Scientist: The target is ATP synthase subunit delta from Chloroflexota: MSTTARTYAQGLVQAALGGWLEQLTAVQRNLRRSSDLAALLNDPNALPTDRESAIGRLIPANTTTEVRRFVELLVRSGDLRLLDDVIRQVRTIVPSLDESSDVVVTSAHELSAQDRERLETNLRAQHGPEIRIRYEVDPELLGGLRIRAGDQITDHSVAARLEALRERLVG

The starting minibinder is: SEEKENLIKIWAILFRMFLEGGDLDTDEAEDAMEAFLDLMREQGYSEEQIDRAEKRFRKIIKS

Computed backbone of the complex, before any changes:
Amino acid sequence: MSTTARTYAQGLVQAALGGWLEQLTAVQRNLRRSSDLAALLNDPNALPTDRESAIGRLIPANTTTEVRRFVELLVRSGDLRLLDDVIRQVRTIVPSLDESSDVVVTSAHELSAQDRERLETNLRAQHGPEIRIRYEVDPELLGGLRIRAGDQITDHSVAARLEALRERLVG
Amino acid sequence: SEEKENLIKIWAILFRMFLEGGDLDTDEAEDAMEAFLDLMREQGYSEEQIDRAEKRFRKIIKS
């Protein structure tokens, strides 16, 4: 087994873990935001059909197959508590600061892959290429984006609306 | 001991997810296994723990 192949595999594993962290965190957020969903999924006496319906509500449509299968297994095995433990473990593996030092992007709606890529390019230009970016969805957000970098919170929703208006006037 | 066994179980879950997320042949799966074991070494797991994790990973590769 060559050192070069091993180094390449390490890069792929690190990239996968980062992507899973985002997806698993989204599942965790859905679970925490719906008490009826949480109660149903954690009820050992729940009907299998009710659990399957709840799984469809729990897992975002853009979730990769391996993450979806894992979450489904946890629900069917009665081990949904393990989700928090897995998320915690992934965070210790991915080389990153704690969540308070991440660049956290909060939006009212889930961002598309294209929007995330554009945003990440801008954020890395602004904060450096090595920053860790984490995405959250908060439907109660008044609109646009909220970006937190360390202890600083930037509300880009106002800036984006002003820039869009400026572009129309110059247009 | 039980806490550490739970952690090794979580590593095995992550490894299975990695294999399921890709279309890896046996050589590539073994390269991935070594990468996971290296990450465990970086996290400070003992050689005994590494050996136990490797046994779990190899069972996953064979399944």
């Amino acid at each position: 087994m060559s050192t070069t192949a091993r180094t390449y595999a390490q890069g792929l594993v690190q990239a996968a873990l980062g992507g899973w962290l985002e997806q698993l965190t989204a599942v965790q957020r859905n679970l925490r935001r719906s008490s009826d969903l949480a109660a149903l999924l954690n009820d050992p006496n729940a009907l299998p059909t009710d659990r399957e319906s709840a799984i469809g509500r729990l897992i975002p449509a853009n979730t990769t197959t391996e993450v979806r299968r894992f979450v489904e297994l946890l629900v069917r095995s009665g081990d949904l508590r393990l989700l928090d433990d897995v998320i915690r473990q992934v965070r210790t593996i991915v080389p990153s600061l704690d969540e308070s030092s991440d660049v956290v992007v909060t939006s009212a709606h889930e961002l598309s892959a294209q929007d995330r890529e554009r945003l990440e390019t801008n954020l890395r230009a602004q904060h450096g290429p090595e920053i860790r970016i984490r995405y959250e969805v908060d439907p109660e957000l008044l609109g646009g984006l909220r970006i937190r970098a360390g202890d600083q919170i930037t509300d880009h929703s106002v800036a984006a609306r002003l820039e869009a208006l400026r572009e129309r006037l110059v247009g | 001991s039980e806490e550490k066994e739970n952690l090794i179980k979580i590593w095995a879950i992550l490894f299975r997810m990695f294999l399921e997320g890709g279309d890896l042949d046996t050589d590539e799966a073994e390269d991935a296994m070594e990468a996971f074991l290296d990450l465990m070494r970086e996290q400070g797991y003992s050689e005994e723990q590494i050996d136990r994790a490797e046994k779990r990973f190899r069972k996953i590769i064979k399944s």

Nothing here is measured, as both the structures and the effect of each swap come from computer predictions.

What does aspartate in place of the binder's Glu30, in helix 2, do?

Colleague: The modelled interface deteriorates sharply, and the binder can no longer be placed reliably. Glu30 has no lasting contact to lose, though aspartate's poorer fit to helices may matter. The starting design remains the template, the best so far on which each step builds.

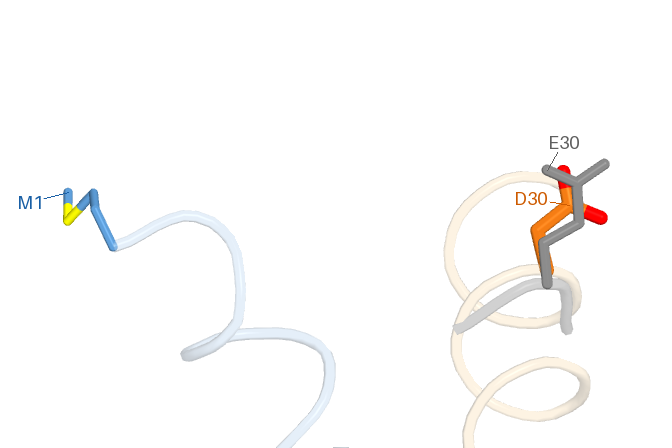
Aspartate in place of Glu30 near target Met1, with the old side chain gray, the new one orange and the target's residues blue. Each close-up shows one of several predicted models, with close polar atoms joined by dashes; the description keeps to bonds found in a majority of the models.

Scientist: What about valine in place of Ala32 and asparagine in place of Gln43, both in helix 2?

Colleague: Predicted binding is far weaker, with no trustworthy pose. Ala32 only grazes target Ala9, and Gln43 brushes target Thr92 and Ile93. Neither swap can be blamed individually, and both are dropped.

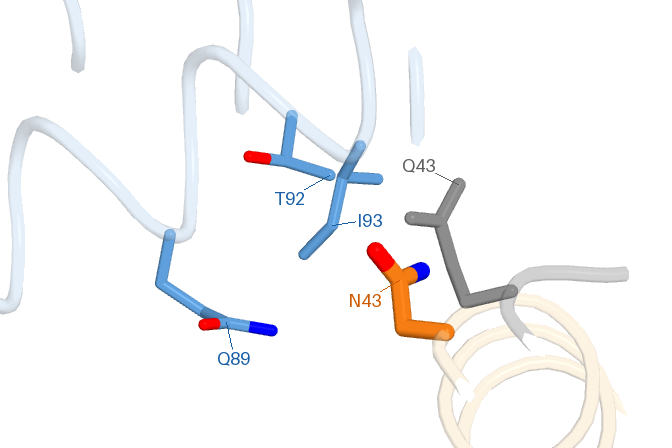
Asparagine in place of Gln43, with target Gln89, Thr92 and Ile93.

Scientist: And serine in place of Met17, in helix 1?

Colleague: That is predicted to bind much more weakly, and its placement becomes uncertain. Methionine lies against the target's Trp20, Glu66, Val67 and Phe70. Small, polar serine presumably cannot cover that largely hydrophobic patch, so Met17 stays.

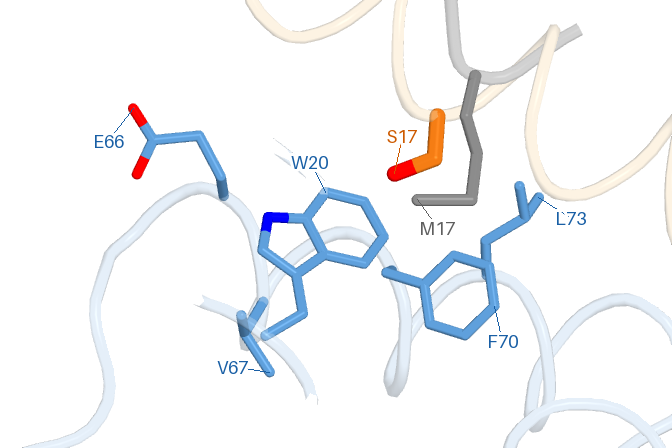
Serine in place of Met17, with target Trp20, Glu66, Val67 and Phe70.

Scientist: Suppose we put arginine in place of Asn6 in helix 1 and valine in place of Ala35 in helix 2?

Colleague: The modelled interface improves, and this becomes the template. Where asparagine had no regular partner, arginine forms a salt bridge with target Asp85. Valine keeps alanine's contacts with target Ala9 and Gln10 and also reaches Val13. Charge pairing and fuller packing could each contribute.

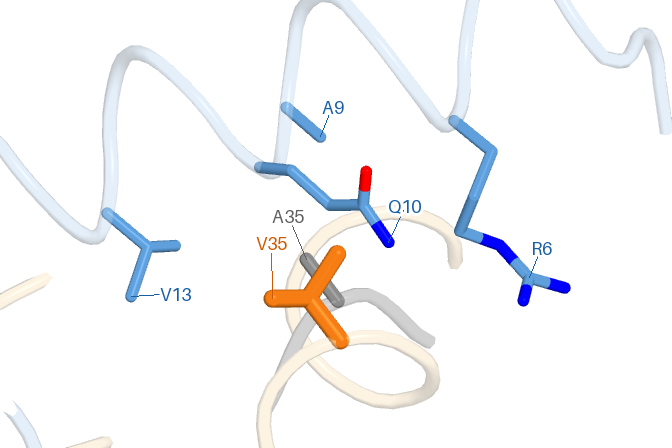
Valine in place of Ala35, with target Arg6, Ala9, Gln10 and Val13.

Scientist: How about leucine in place of both Met17 and Phe18, in helix 1?

Colleague: The pair is predicted to bind far more weakly and is discarded. Leu17 keeps target Trp20 and Phe70 but loses Glu66 and Val67. Phe18 rested against target Leu12, Val13, Ala16 and Trp20, whereas Leu18 only skims the last three. Both positions stay hydrophobic, so shape and reach probably matter.

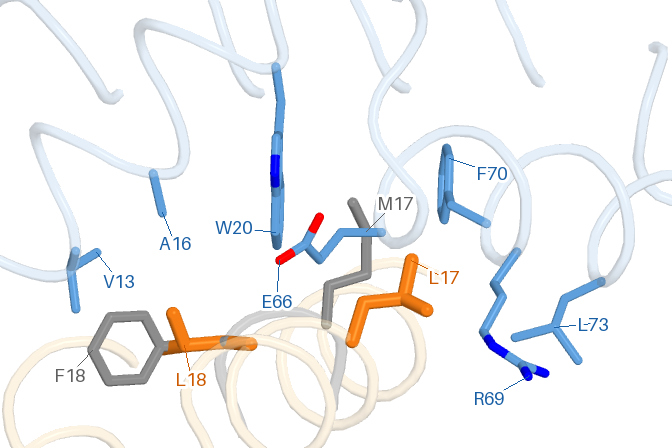
Leucine in place of Met17 and Phe18, with target Val13, Ala16, Trp20, Glu66 and Phe70.

Scientist: Then tryptophan in place of Met17, again with leucine in place of Phe18?

Colleague: The modelled interface deteriorates severely, leaving no dependable pose, so the template stands. A bulky, rigid ring may not fit where flexible methionine settles between target Trp20 and Phe70, although the second swap clouds that inference.

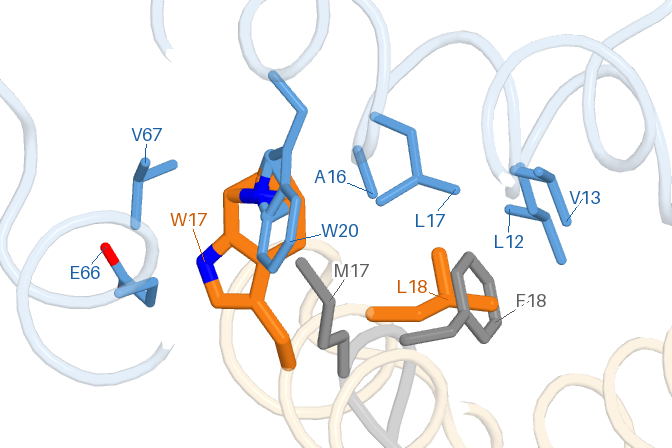
Tryptophan in place of Met17 and leucine in place of Phe18, with target Leu12, Val13, Trp20 and Glu66.

Scientist: What if leucine in place of Phe18 comes with alanine in place of Asp31, in helix 2?

Colleague: This one is predicted to bind more tightly, and both swaps carry forward. Leu18 touches target Leu12 and Trp20, and the binder's Leu24 now meets Leu12 too. Ala31 gives up aspartate's contact with target Met1 and lies lightly by target Arg6 and Ala9. Since leucine is acceptable here, replacing Met17 looks the likelier problem in the previous two steps.

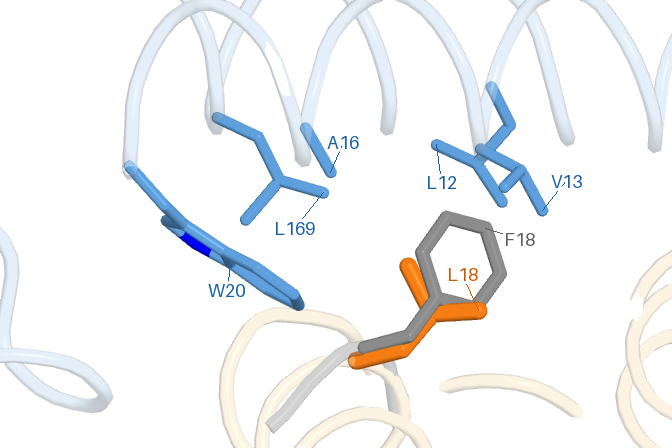
Leucine in place of Phe18, with target Leu12, Val13, Ala16 and Trp20 and the old binder laid onto the new pose.

Scientist: Next, aspartate in place of Gly21 in helix 1, and serine in place of Phe36 in helix 2?

Colleague: Predicted binding weakens greatly, and no convincing complex emerges. Gly21 sits just beside target Glu66, which could repel aspartate, while serine removes the ring that covers target Val13. Either might be responsible, and neither is kept.

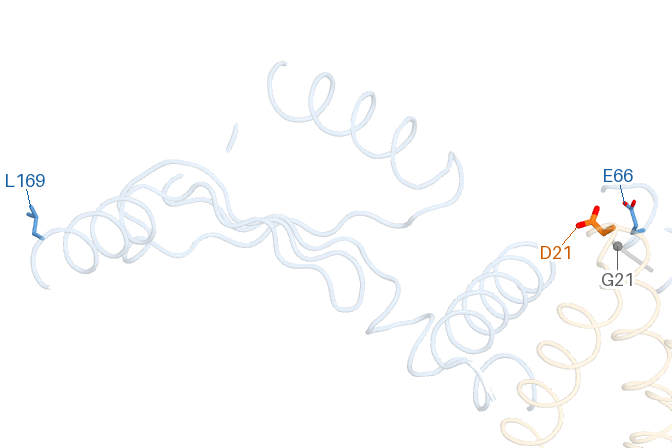
Aspartate in place of Gly21, with target Glu66 and Leu169.

Scientist: And alanine in place of Ile13 in helix 1, with lysine in place of Glu28 in helix 2?

Colleague: The modelled interface deteriorates markedly, so we keep the template. Lys28 gains a contact with target Tyr8 that glutamate lacked, and Ala13 still touches target Phe70. Alanine offers that ring much less surface, which may be the cost, but the contacts don't settle it.

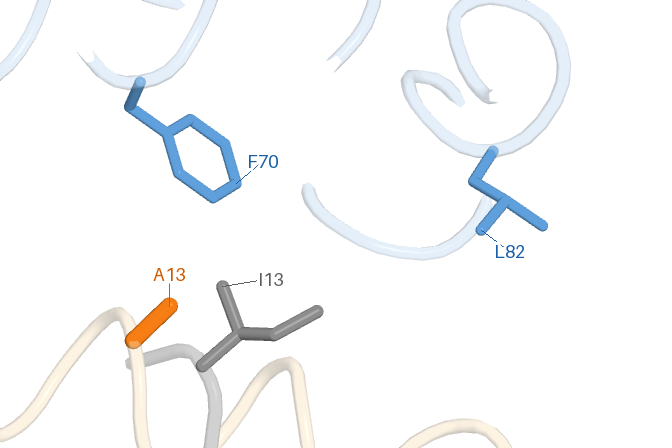
Alanine in place of Ile13, with target Phe70 and Leu82.

Scientist: What does serine in place of Val35 do?

Colleague: It is predicted to bind more weakly. Valine nestles among the target's Arg6, Ala9, Gln10 and Val13, while serine just brushes the last two. This lone swap suggests the spot favors some nonpolar bulk, and valine stays.

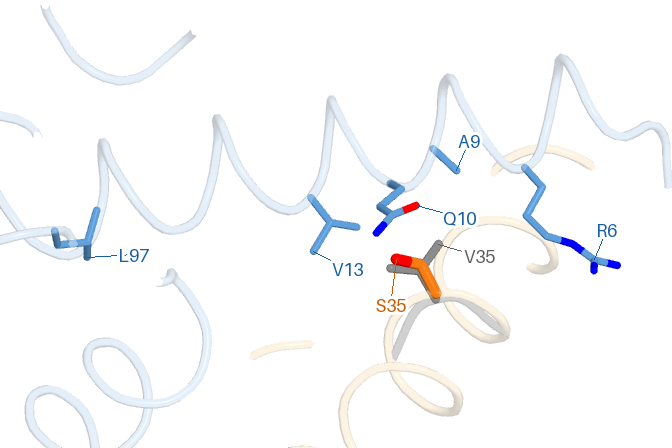
Serine in place of Val35, with target Arg6, Ala9, Gln10 and Val13.

Scientist: And lysine in place of Glu3, early in helix 1?

Colleague: The modelled interface improves, giving a new template. Glutamate had no stable partner, but lysine lies against target Leu82 and forms a salt bridge with Asp85. The binder shifts, its Arg6 now pairing with target Asp79, though its Leu14 loses target Val90. Positive charge seems to suit this acidic patch.

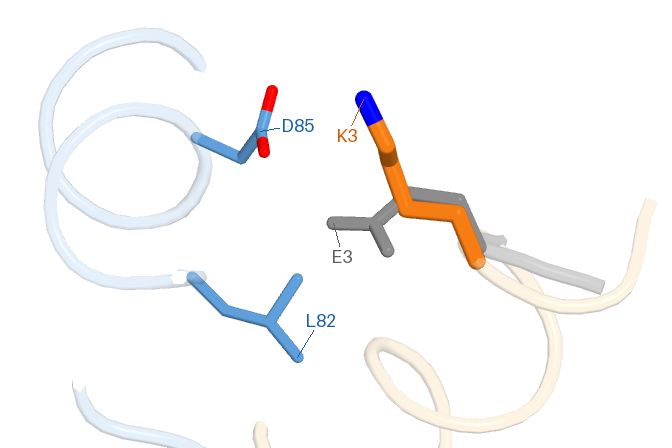
Lysine in place of Glu3, with target Leu82 and Asp85 and the old binder laid onto the new pose.

Scientist: How do phenylalanine in place of Leu24, in the loop, and isoleucine in place of Glu42, in helix 2, fare?

Colleague: Together they are predicted to bind more weakly and are set aside. Phe24 keeps leucine's contact with target Leu12, and Ile42 only grazes target Ser96 and Ser100, where glutamate had no firm contact. The binder moves and loses the salt bridges from its Lys3 and Arg6, which may explain the decline.

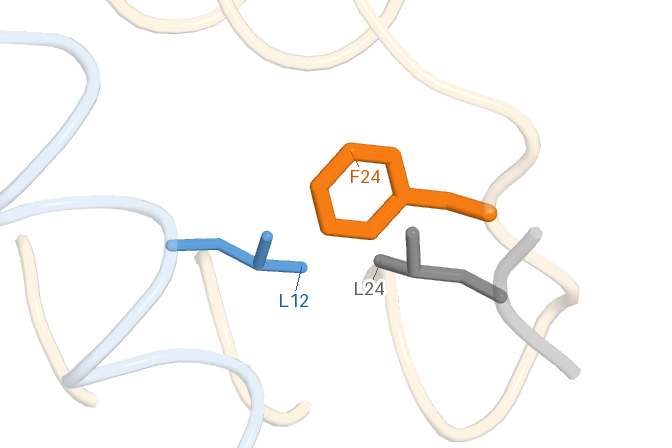
Phenylalanine in place of Leu24, with target Leu12.

Scientist: What about leucine in place of Glu34 in helix 2, with phenylalanine in place of the loop residue Tyr45?

Colleague: The modelled interface deteriorates, leaving the template unchanged. Leu34 touches target Met1 just as glutamate did. Phe45, however, lacks tyrosine's hydroxyl and loses both the hydrogen bond and the packing with target Gln89. That is a plausible cause, though not an isolated one.

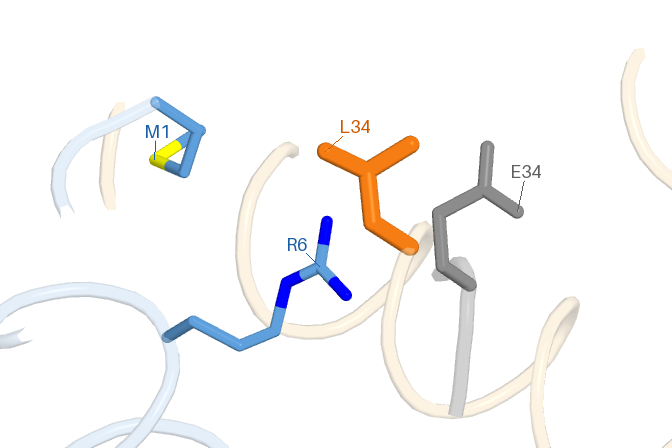
Leucine in place of Glu34, with target Met1 and Arg6.

Scientist: And methionine in place of both Leu24 and Glu30?

Colleague: Much weaker binding is predicted, so neither is adopted. Met24 loosens leucine's hold on target Leu12, and Met30 adds only a faint touch on target Met1. The binder's Lys3 and Leu7 also lose target Leu82, so the disturbance appears to spread along the interface.

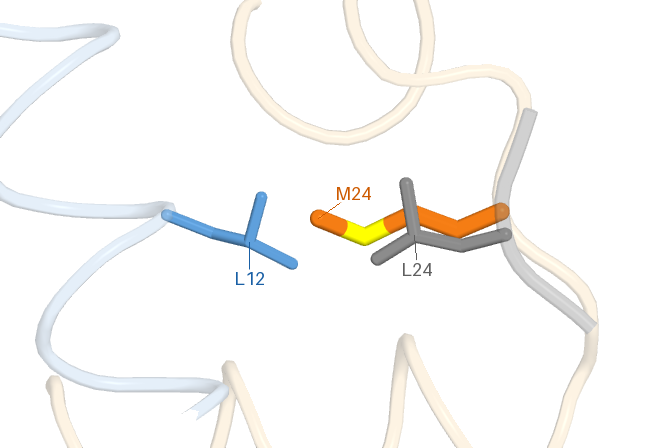
Methionine in place of Leu24, with target Leu12 and the old binder laid onto the new pose.

Scientist: Suppose the binder has histidine in place of Arg6 and valine in place of Ile13?

Colleague: The modelled interface deteriorates a great deal, and the template holds. Histidine makes a hydrogen bond to target Asp85 but loses arginine's salt bridge with Asp79 and its contact with Leu82. Valine keeps target Phe70 but no longer reaches Leu73. Lost charge and lost reach could both count.

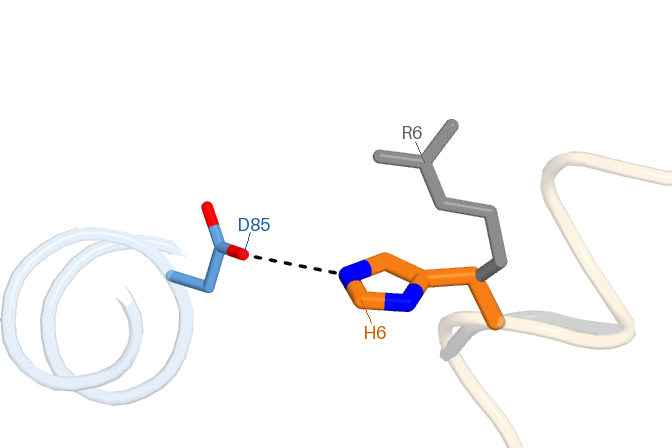
Histidine in place of the binder's Arg6, with target Asp85 and the old binder laid onto the new pose.

Scientist: What about leucine in place of Ile10, in helix 1?

Colleague: It is predicted to bind far more weakly. Isoleucine fits among the target's Phe70, Leu74, Leu82 and Val86, whereas leucine retains only Leu74 and Leu82. The two are isomers, so the position of the branch apparently matters in this pocket. Isoleucine stays.

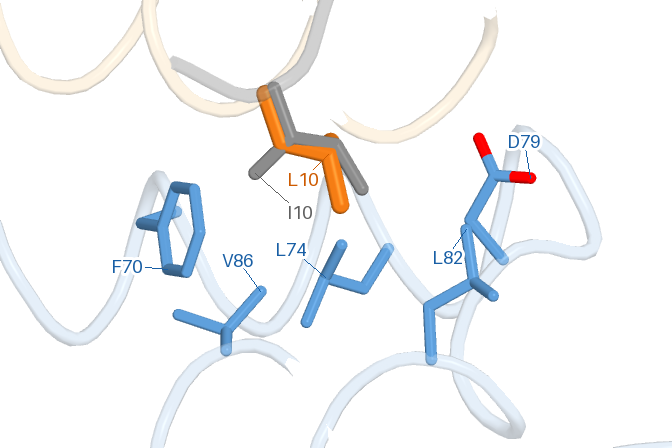
Leucine in place of Ile10, with target Phe70, Leu74, Leu82 and Val86.

Scientist: And methionine in place of Glu28, with asparagine in place of Gln43?

Colleague: Tighter binding is predicted, and this becomes the template. Met28 keeps the contacts glutamate now has with target Ala5 and Tyr8 and adds Ala9, a surface suited to a nonpolar chain. Gln43 simply leaned on target Gln89, while asparagine also hydrogen-bonds to its backbone and to Thr92. The credit can't be divided, but asparagine's earlier showing may reflect the accompanying Val32 or the older template.

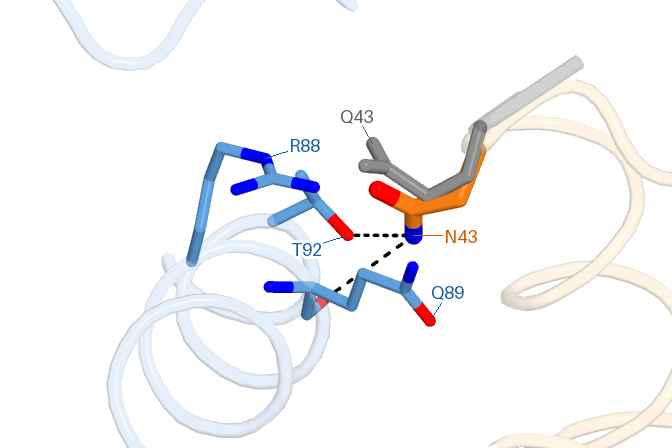
Asparagine in place of Gln43, with target Arg88, Gln89 and Thr92.

Scientist: Then threonine in place of Asn43?

Colleague: The modelled interface deteriorates. Threonine still touches target Gln89 but loses the hydrogen bonds to its backbone and to Thr92. Asparagine's amide probably has the reach and geometry for them, so it is retained.

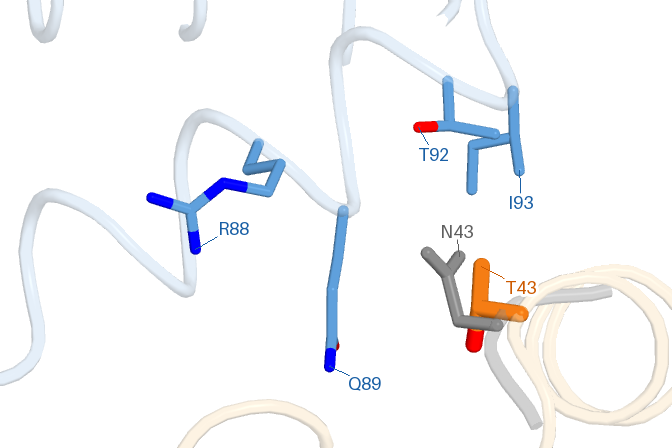
Threonine in place of Asn43, with target Arg88, Gln89, Thr92 and Ile93.

Scientist: Which design is best overall?

Colleague: The one combining Lys3, Arg6, Leu18, Met28, Ala31, Val35 and Asn43. Its modelled interface is confident, and it is predicted to bind far more tightly than the start. Its sequence is: SEKKERLIKIWAILFRMLLEGGDLDTDMAEAAMEVFLDLMRENGYSEEQIDRAEKRFRKIIKS

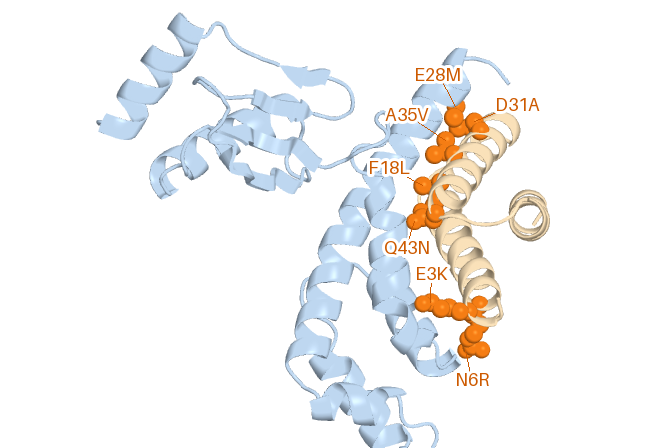
The whole final complex, with the target pale blue, the binder pale orange and the side chains that differ from the start as orange spheres.

Scientist: So what does this target want from a binder?

Colleague: The predictions favor closely fitted hydrophobic side chains on helix 1: Ile10 in the pocket of target Phe70, Leu74, Leu82 and Val86, Ile13 against target Phe70 and Leu73, and Met17 by target Trp20 and Phe70. The binder's Leu18 and Leu24 cover target Leu12, while its Met28, Val35 and Phe36 line the target's first helix.

Around that core, they favor long, positive side chains at binder positions 3 and 6, facing target Asp85 and Asp79, and hydrogen-bonding groups at 43 and 45, facing target Gln89 and Thr92. They argue against serine at packing positions such as 17 and 35, and against giving up those salt bridges and hydrogen bonds. Even conservative swaps deserve caution, since leucine at 10 and aspartate at 30 each carry a large predicted cost.